Researcher: What surface does this 66-residue minibinder cover on its target, a JAB domain-containing protein from Planctomycetaceae?

Target sequence: MKFSPYAWAKLIYLRDRGMTEVGGFGITDPGQPRFVKDIVLVSQSCTEVTVAFDDTAVADYFDDQIDAGRHPEQFARIWIHTHPGNSAEPSGVDHETFARVFGNCDWAVMFILARNGASYAELKRTGHSQPEPLSVGIDFREEFTGSNQAAWEGEFQQCVQETPVAPIWDLDFLPGDEPYLSEQWPWLPI

Starting binder: NEEEQEKIQKEIKKEMKELTKMIRKYKEEGDGDDNKKIIRKLTDELYTVFLRYKFNDSEKIIKSWQ

Computed backbone of the complex, before any changes:
């Protein structure tokens, strides 16, 4: 898969802007699912180890994209999020979320970018029992029209609710069990 | 054909708007356990509707990944 220079610059900005995970949907042109042209955020609750989209915000996003003349394959098949640490490896929660939300899609992609520049890309397709790893690149044949950091900052501020994870010794915290995010189903286990 | 696809797209868009409107309504009415369950069910229906919508040739799109 490849990102436009604009989409990649936006992703780097979002990854580096705060202290938590940040997520969004990849946007593509018709018939070009491999070329991410933009990343769109929705209202979300984020920690250093999770991202959970607000269901009403996802519904509004889908409505806006349909009204813009896009098809779901252009705006609802590529799940992108960041890891504030040095590993792009999906957690068990990431795998469960991807399977739960996108499992009935004809195809879907999970993409993760870590703080150190490590990335993970996985294609899921109907009728294939094994997910397919994807190579990741930037399509420099597209002209970079420049960063729009003011708009990206506005989008981050509007959408991203940073929630600190309490220290483990203060909570009965277990891997994949994050009670302050339990209300963000289907994006997280209850 | 193109006419059938336009009709299907229009019906899917209508269903998405109706589900979105209902989700907003129940969210505005409060955070009660019954409302949360209704919002959950409506959200699952919305995701089911959006997953039924296929771009014209999913096999061509899938092959473009190879």
């Amino acid at each position: 898969m490849k990102f436009s220079p604009y989409a990649w610059a936006k992703l780097i900005y979002l990854r580096d802007r705060g202290m938590t995970e940040v997520g969004g949907f990849g946007i593509t042109d018709p018939g070009q699912p491999r070329f991410v042209k933009d990343i769109v955020l929705v209202s979300q609750s984020c920690t250093e180890v999770t991202v959970a989209f607000d269901d009403t915000a996802v519904a509004d996003y889908f409505d806006d994209q349909i009204d813009a003349g896009r098809h779901p394959e252009q705006f609802a098949r590529i799940w992108i999020h960041t890891h504030p640490g040095n590993s792009a490896e999906p957690s068990g929660v990431d795998h469960e979320t991807f399977a739960r939300v996108f499992g009935n899609c004809d195809w879907a992609v999970m993409f993760i970018l870590a703080r150190n520049g490590a990335s993970y890309a996985e294609l899921k397709r109907t009728g294939h029992s094994q997910p397919e790893p994807l190579s990741v690149g930037i399509d420099f044949r597209e002209e970079f029209t420049g960063s729009n950091q003011a708009a990206w900052e506005g989008e981050f501020q509007q959408c991203v609710q940073e929630t600190p994870v309490a220290p483990i010794w203060d909570l009965d915290f277990l891997p994949g069990d994050e009670p302050y995010l339990s209300e963000q189903w289907p994006w997280l286990p209850i | 054909n193109e006419e059938e696809q336009e009709k299907i797209q229009k019906e899917i868009k209508k269903e998405m708007k109706e589900l979105t409107k209902m989700i907003r309504k129940y969210k505005e009415e409060g955070d009660g356990d019954d409302n949360k369950k209704i919002i959950r069910k409506l959200t699952d229906e919305l995701y089911t509707v959006f997953l039924r919508y296929k771009f014209n040739d999913s096999e061509k799109i899938i092959k473009s990944w190879q």

Modeller: It covers a helical face that mixes acidic and nonpolar side chains, along with neighbouring loops and strands. All the structures and binding effects discussed here are predictions, not measurements.

Researcher: What does T20→I do in the binder's first helix?

Modeller: Predicted binding is about the same. Neither the start nor this mutant can be placed reliably on the target, so there are no contacts to interpret. The start remains the working design.

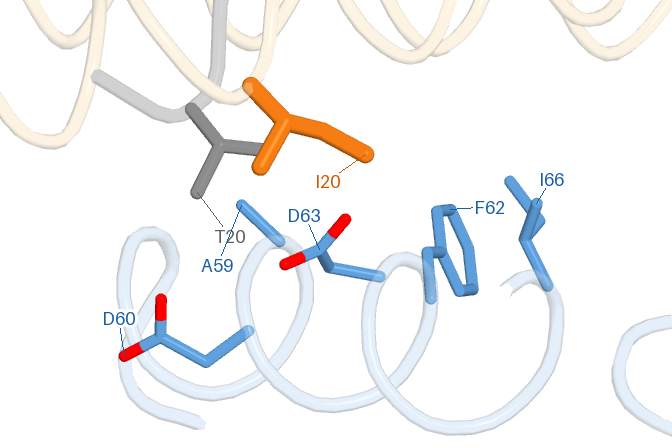
T20→I with target A59, F62 and D63, showing the old side chain in gray, the new one in orange and target residues in blue. Each close-up shows one of several predicted models, with close polar atoms joined by dashes; some don't hold up in repeat predictions, and the text doesn't count them.

Researcher: And L51→A, in the second helix?

Modeller: That mutant is a far better predicted binder and becomes the working design. It now takes a well-defined position, with its alanine against target loop residues N104 and C105. Leucine may be too bulky to let the helix settle there.

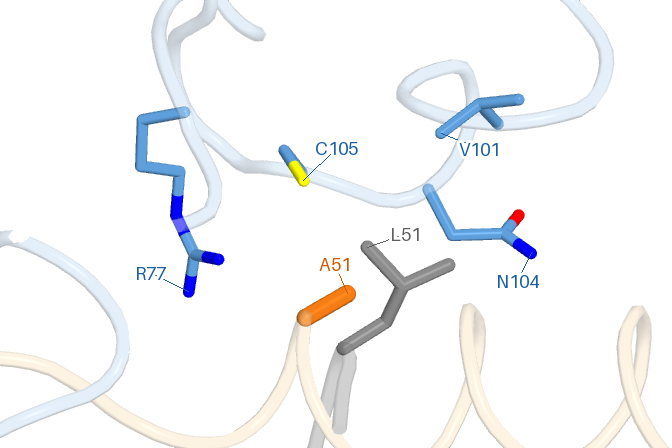
L51→A with target R77, V101, N104 and C105.

Researcher: How does I39→Y fare, earlier in that helix?

Modeller: Predicted binding is reduced, so isoleucine stays. It only grazes target D55 and T56, whereas tyrosine hydrogen-bonds to D55. Contacts also shift along the first helix: binder K13 gains a salt bridge to target D67, but binder K17 loses one to D63 and binder M16 leaves target I66. The losses may outweigh the gains.

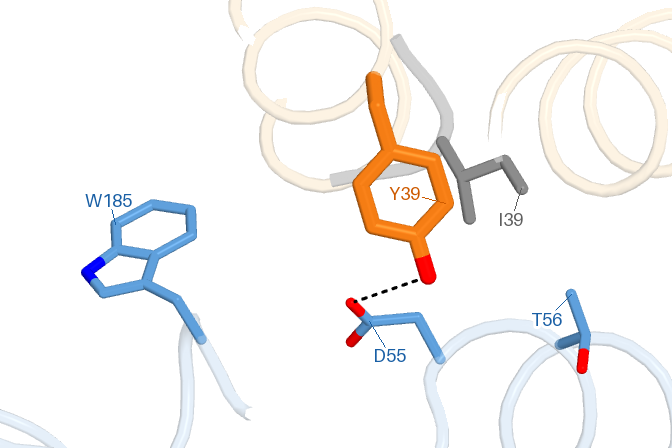
I39→Y beside target D55, T56 and W185.

Researcher: What about Y47→L, also in the second helix?

Modeller: It makes little difference to predicted binding and is not kept. Tyrosine lies against target V58, F62 and V101. Leucine still reaches F62 and V101, suggesting that a smaller nonpolar side chain serves this patch adequately.

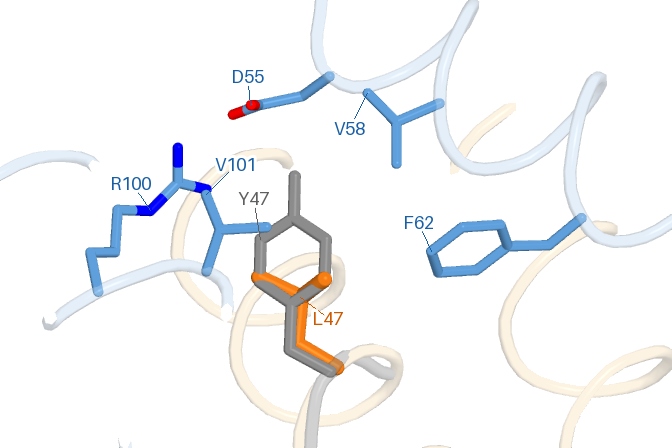
Y47→L with target V58, F62 and V101.

Researcher: What happens with I62→W in the third helix?

Modeller: Predicted binding is essentially unchanged, and isoleucine stays. Tryptophan keeps the contacts with target W107 and R125 and extends to R34, V109, L123 and L134. A backbone hydrogen bond to R125 disappears, however, which may offset the wider coverage.

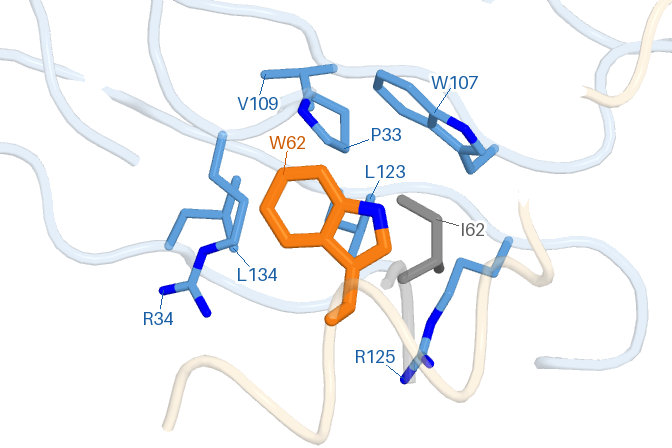
I62→W among target R34, W107, V109, L123, R125 and L134.

Researcher: And L46→F/Y47→F together, in the second helix?

Modeller: This is a far poorer predicted binder, and neither change is kept. Position 46 still meets target A59 and F62, and position 47 still meets V58, F62 and V101. Elsewhere, binder R40 loses its salt bridge to target D55, and binder F50 its backbone hydrogen bond to target R77. A ring at 46 might displace the helix, but its effect cannot be separated from losing the hydroxyl at 47.

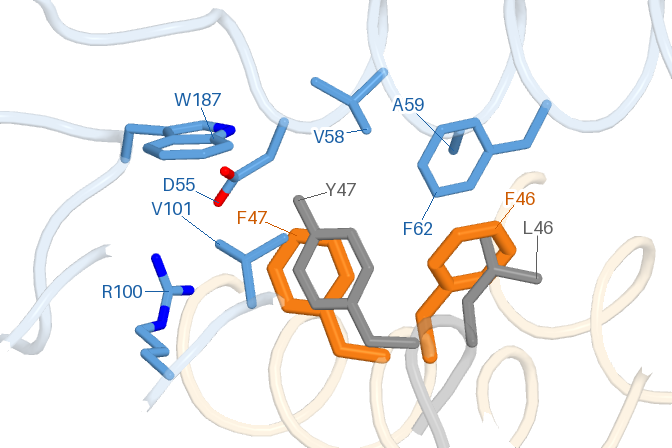
L46→F/Y47→F with target V58, A59, F62 and V101.

Researcher: What comes of I61→Y in the third helix?

Modeller: Predicted binding holds level, leaving the working design as it is. Isoleucine rests on target P33. Tyrosine also reaches W107 and hydrogen-bonds to the G31 backbone, while binder K54 loses a backbone hydrogen bond to target H71, perhaps an even trade.

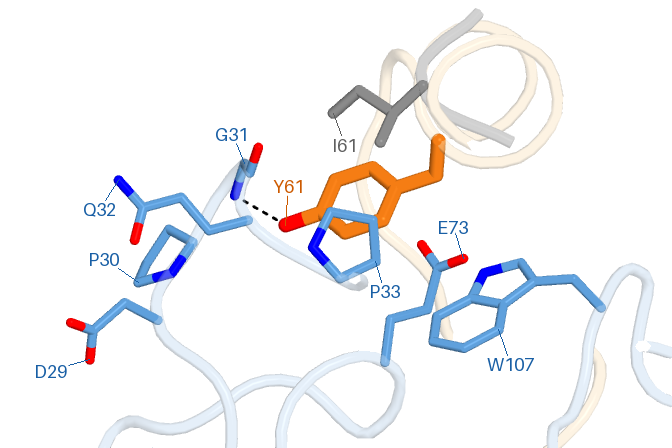
I61→Y near target G31, P33 and W107.

Researcher: How about R40→V in the second helix?

Modeller: Predicted binding is greatly reduced, so arginine stays. It lies along target D55 and R100 and forms a salt bridge with D55, despite the like charge of R100. Valine merely brushes R100, and binder R24 also loses its salt bridge to target D63. The site seems to need length, positive charge or both.

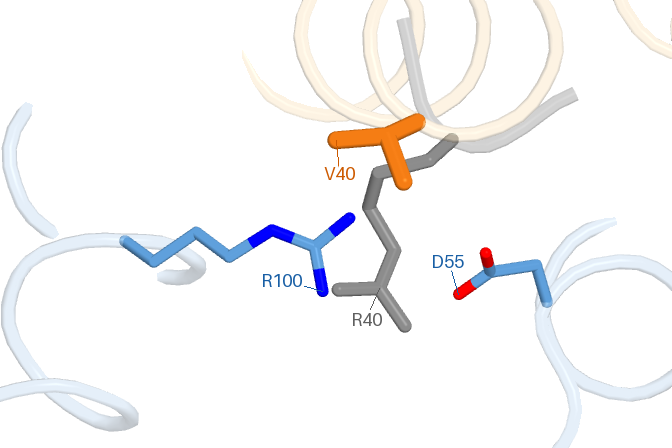
R40→V with target D55 and R100.

Researcher: What does F55→P do in the loop after that helix?

Modeller: The mutant is about as good a predicted binder, and is not adopted. Phenylalanine touches target P30, H71, E73 and Q74, with a backbone hydrogen bond to E73, whereas proline only skims E73. Binder Y53 may compensate by contacting target E73 and hydrogen-bonding to H71.

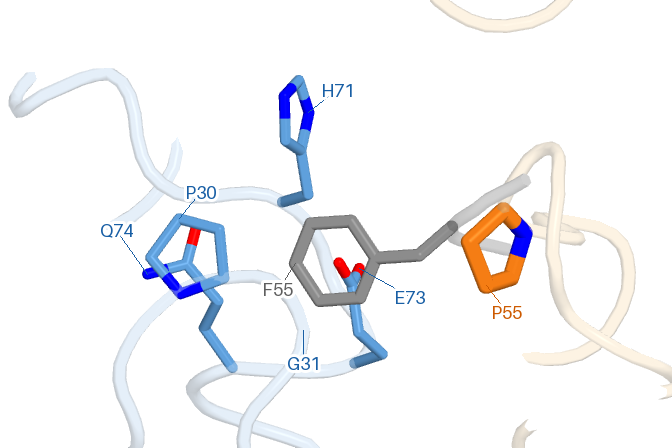
F55→P beside target P30, H71, E73 and Q74.

Researcher: And T20→I in the first helix, this time on the working design with A51?

Modeller: Predicted binding is improved, and the change is carried forward. Both side chains sit against target A59 and D63, and binder R24 now also leans on D63. Isoleucine probably suits the methyl group of A59 better than polar threonine does. That advantage may only count once the binder has a settled position.

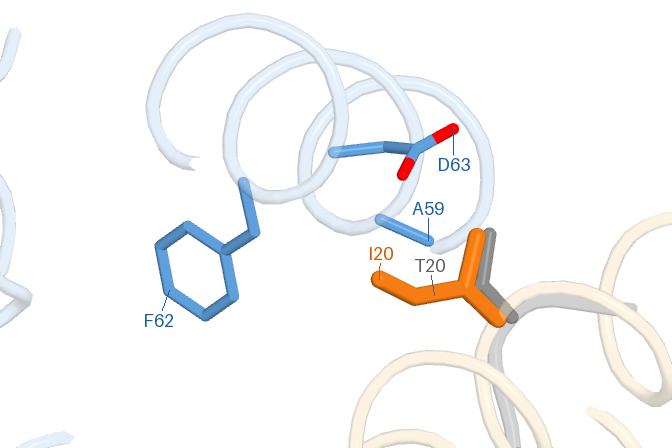
T20→I with target A59, F62 and D63.

Researcher: What about F50→A, near the end of the second helix?

Modeller: It gives a better predicted binder, the new working design. Alanine gives up the ring's contacts with target F62, I66, P72 and F75 but keeps the backbone hydrogen bond to R77. Binder M16 now reaches target F62, and binder K13 hydrogen-bonds to target H71. Removing the ring may let the first helix fit more closely.

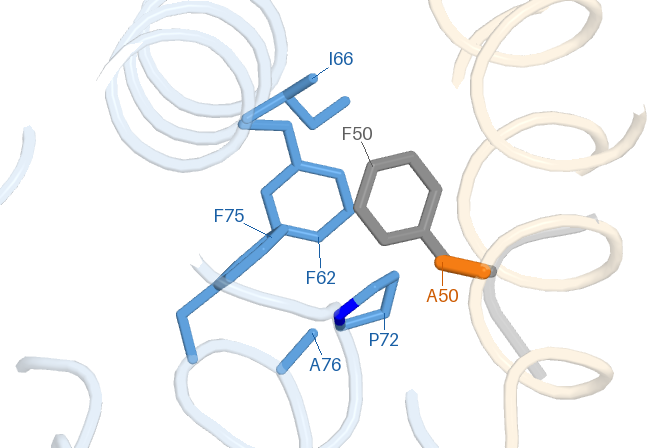
F50→A among target F62, I66, P72 and F75.

Researcher: How does R40→K fare in that helix?

Modeller: Predicted binding hardly moves, and arginine is retained. Lysine lies against target R100 without arginine's salt bridge to D55. That bridge therefore looks dispensable, and the trouble with valine more likely reflects its short, branched, uncharged side chain.

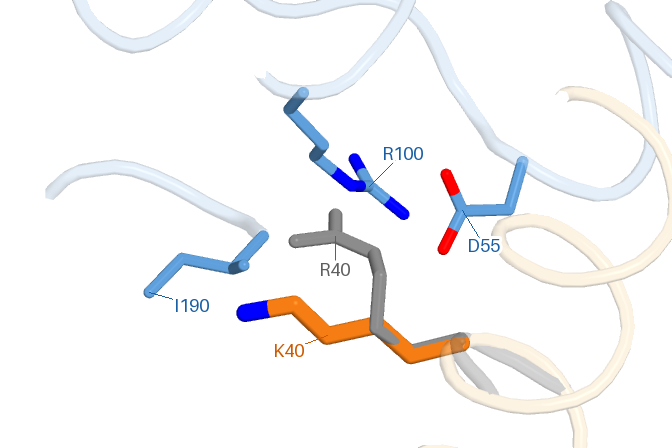
R40→K with target D55, R100 and I190.

Researcher: And Y47→W, further along?

Modeller: This mutant is a comparable predicted binder, so tyrosine stays. Tryptophan adds target F25, A76 and F102 to the existing contacts with V58, F62 and V101, while binder D44 loses its salt bridge to target R100. The patch apparently has room for a larger ring without rewarding it.

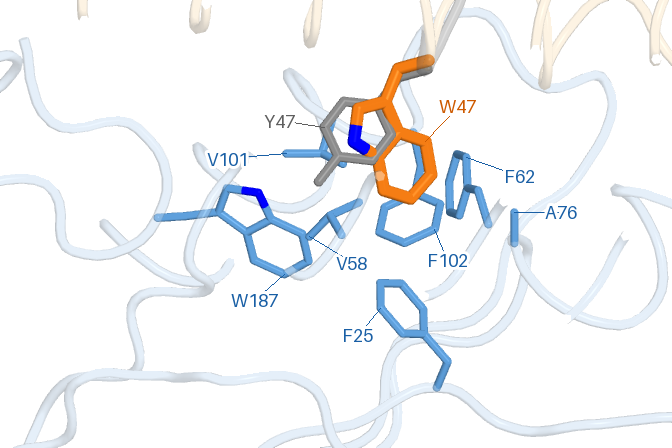
Y47→W among target F25, V58, F62, A76, V101 and F102.

Researcher: What follows from I23→L/D44→E, in the first and second helices?

Modeller: Predicted binding is roughly unchanged, and the pair is set aside. Leucine touches target T56 and A59 more lightly than isoleucine does, and glutamate has only a glancing contact with target R100 in place of aspartate's salt bridge. The contacts do not explain why this costs so little.

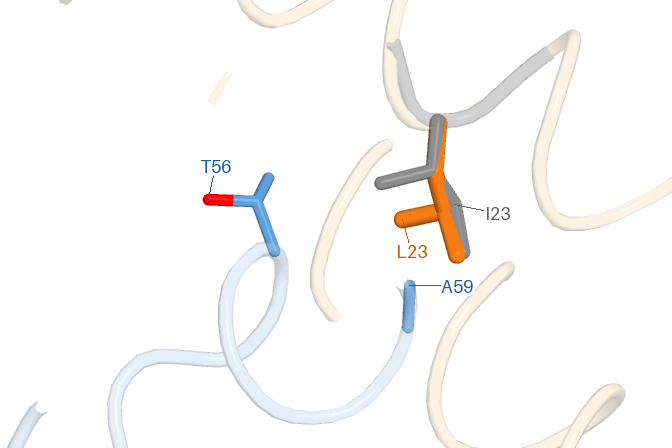
I23→L beside target T56 and A59.

Researcher: What about A50→I/F55→H, in the second helix and the following loop?

Modeller: Together they leave predicted binding much as it is, and neither is kept. Isoleucine adds contacts with target F62, P72, F75 and A76, while binder M16 loses F62 and P72. Histidine keeps the backbone hydrogen bond to target E73 but not phenylalanine's packing. Gains and losses may cancel, and binder positions 16 and 50 may compete for the same surface.

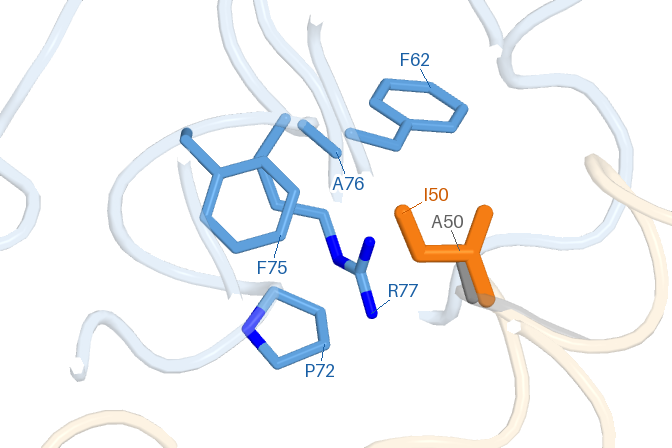
A50→I with target F62, P72, F75, A76 and R77.

Researcher: And K13→L/W65→F, in the first and third helices?

Modeller: Predicted binding is improved, and both changes join the working design. Leucine keeps lysine's contact with target I66 and trades H71, including a hydrogen bond, for nonpolar P72. Phenylalanine meets the same target residues as tryptophan: P33, R34, W107, V109, L123 and L134. Binder S58 gains a hydrogen bond to target D106. A better nonpolar fit is plausible at either site, but neither change can be credited alone.

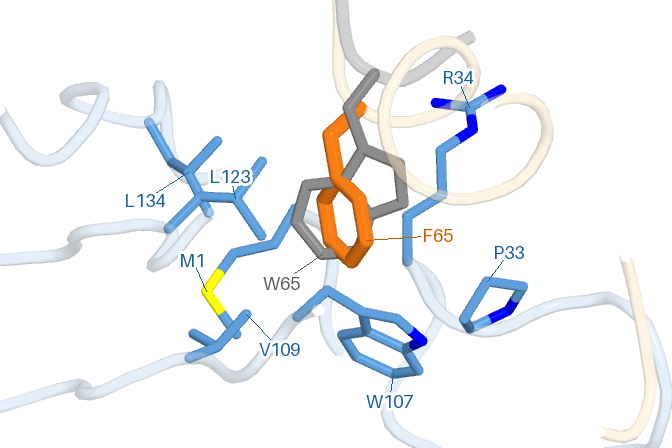
W65→F among target P33, R34, W107, V109, L123 and L134.

Researcher: What does A50→P do in the second helix?

Modeller: It makes a poorer predicted binder, so alanine stays. Proline touches target P72 but loses the backbone hydrogen bond to R77. Binder A51 also loses its bond to R77, and binder T48 its hydrogen bond to target N104. Proline, rigid and lacking an amide hydrogen, probably distorts this end of the helix.

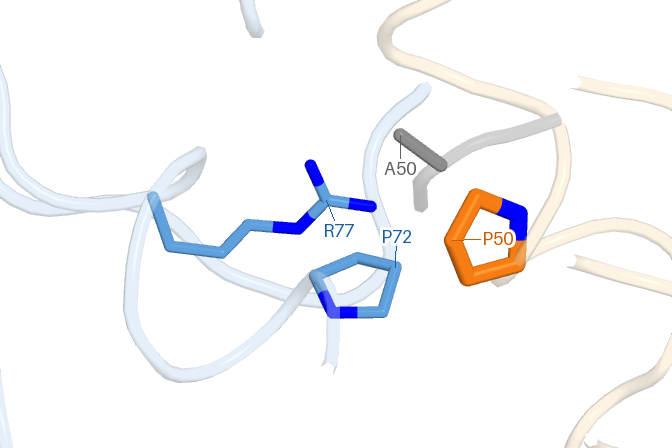
A50→P with target P72 and R77, the old binder laid onto the new pose.

Researcher: How about Y47→V in the same helix?

Modeller: Predicted binding stays about level, and the change is not kept. Like leucine, valine loses target V58 but holds F62 and V101, and binder A50 now reaches F62 as well. Nonpolar contact seems to matter more here than size.

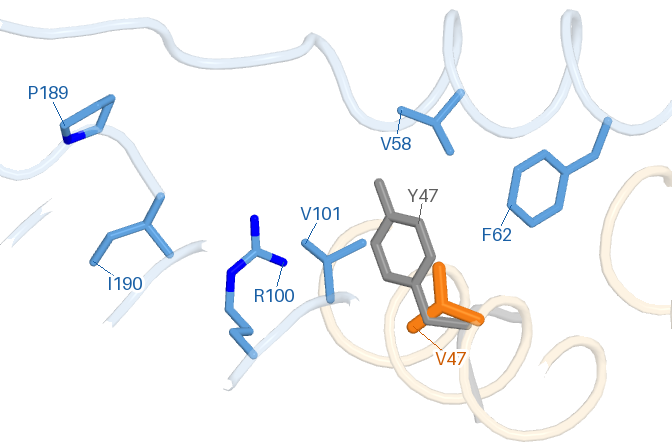
Y47→V with target V58, F62 and V101.

Researcher: Which design comes out best overall?

Modeller: The one carrying K13→L/T20→I/F50→A/L51→A/W65→F. It is a far better predicted binder than the start, with a confidently modelled interface.

Its sequence is: NEEEQEKIQKEILKEMKELIKMIRKYKEEGDGDDNKKIIRKLTDELYTVAARYKFNDSEKIIKSFQ

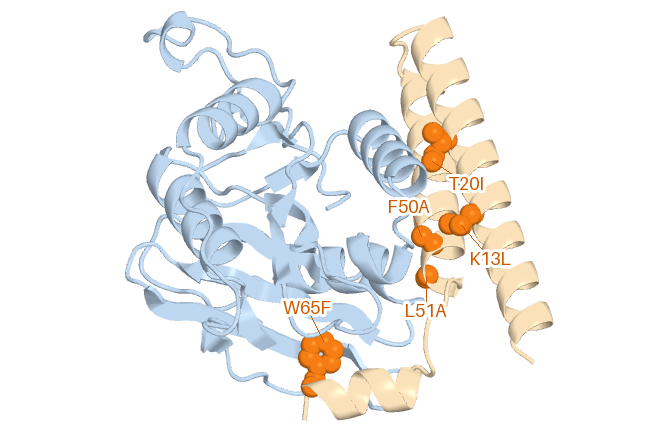
The whole final complex, with the target pale blue, the binder pale orange and side chains that differ from the start as orange spheres.

Researcher: So what does this target want from a binder?

Modeller: The predictions favor a nonpolar face, binder L13, M16, I20, L46 and Y47, over target A59, F62, I66, P72 and V101. Beside it, positively charged binder K17 and R24 pair with the acidic stretch of target D60, D63 and D67. Binder position 40, near target D55, favors a long basic side chain, either arginine or lysine.

At the end of the second helix, they favor alanine at 51 and alanine over phenylalanine at 50, with the backbone able to hydrogen-bond to target R77. In the third helix, nonpolar I61, I62 and F65 cover the surface around target W107. Larger rings at binder 61 or 62 bring no predicted gain, and position 47 accepts side chains from valine to tryptophan.

The predictions argue against leucine at binder 51, proline at 50, valine at 40, tyrosine at 39, and phenylalanines at 46 and 47 together. Overall, they seem to favor side chains that let the helices sit well on the target over ones that simply touch more of it.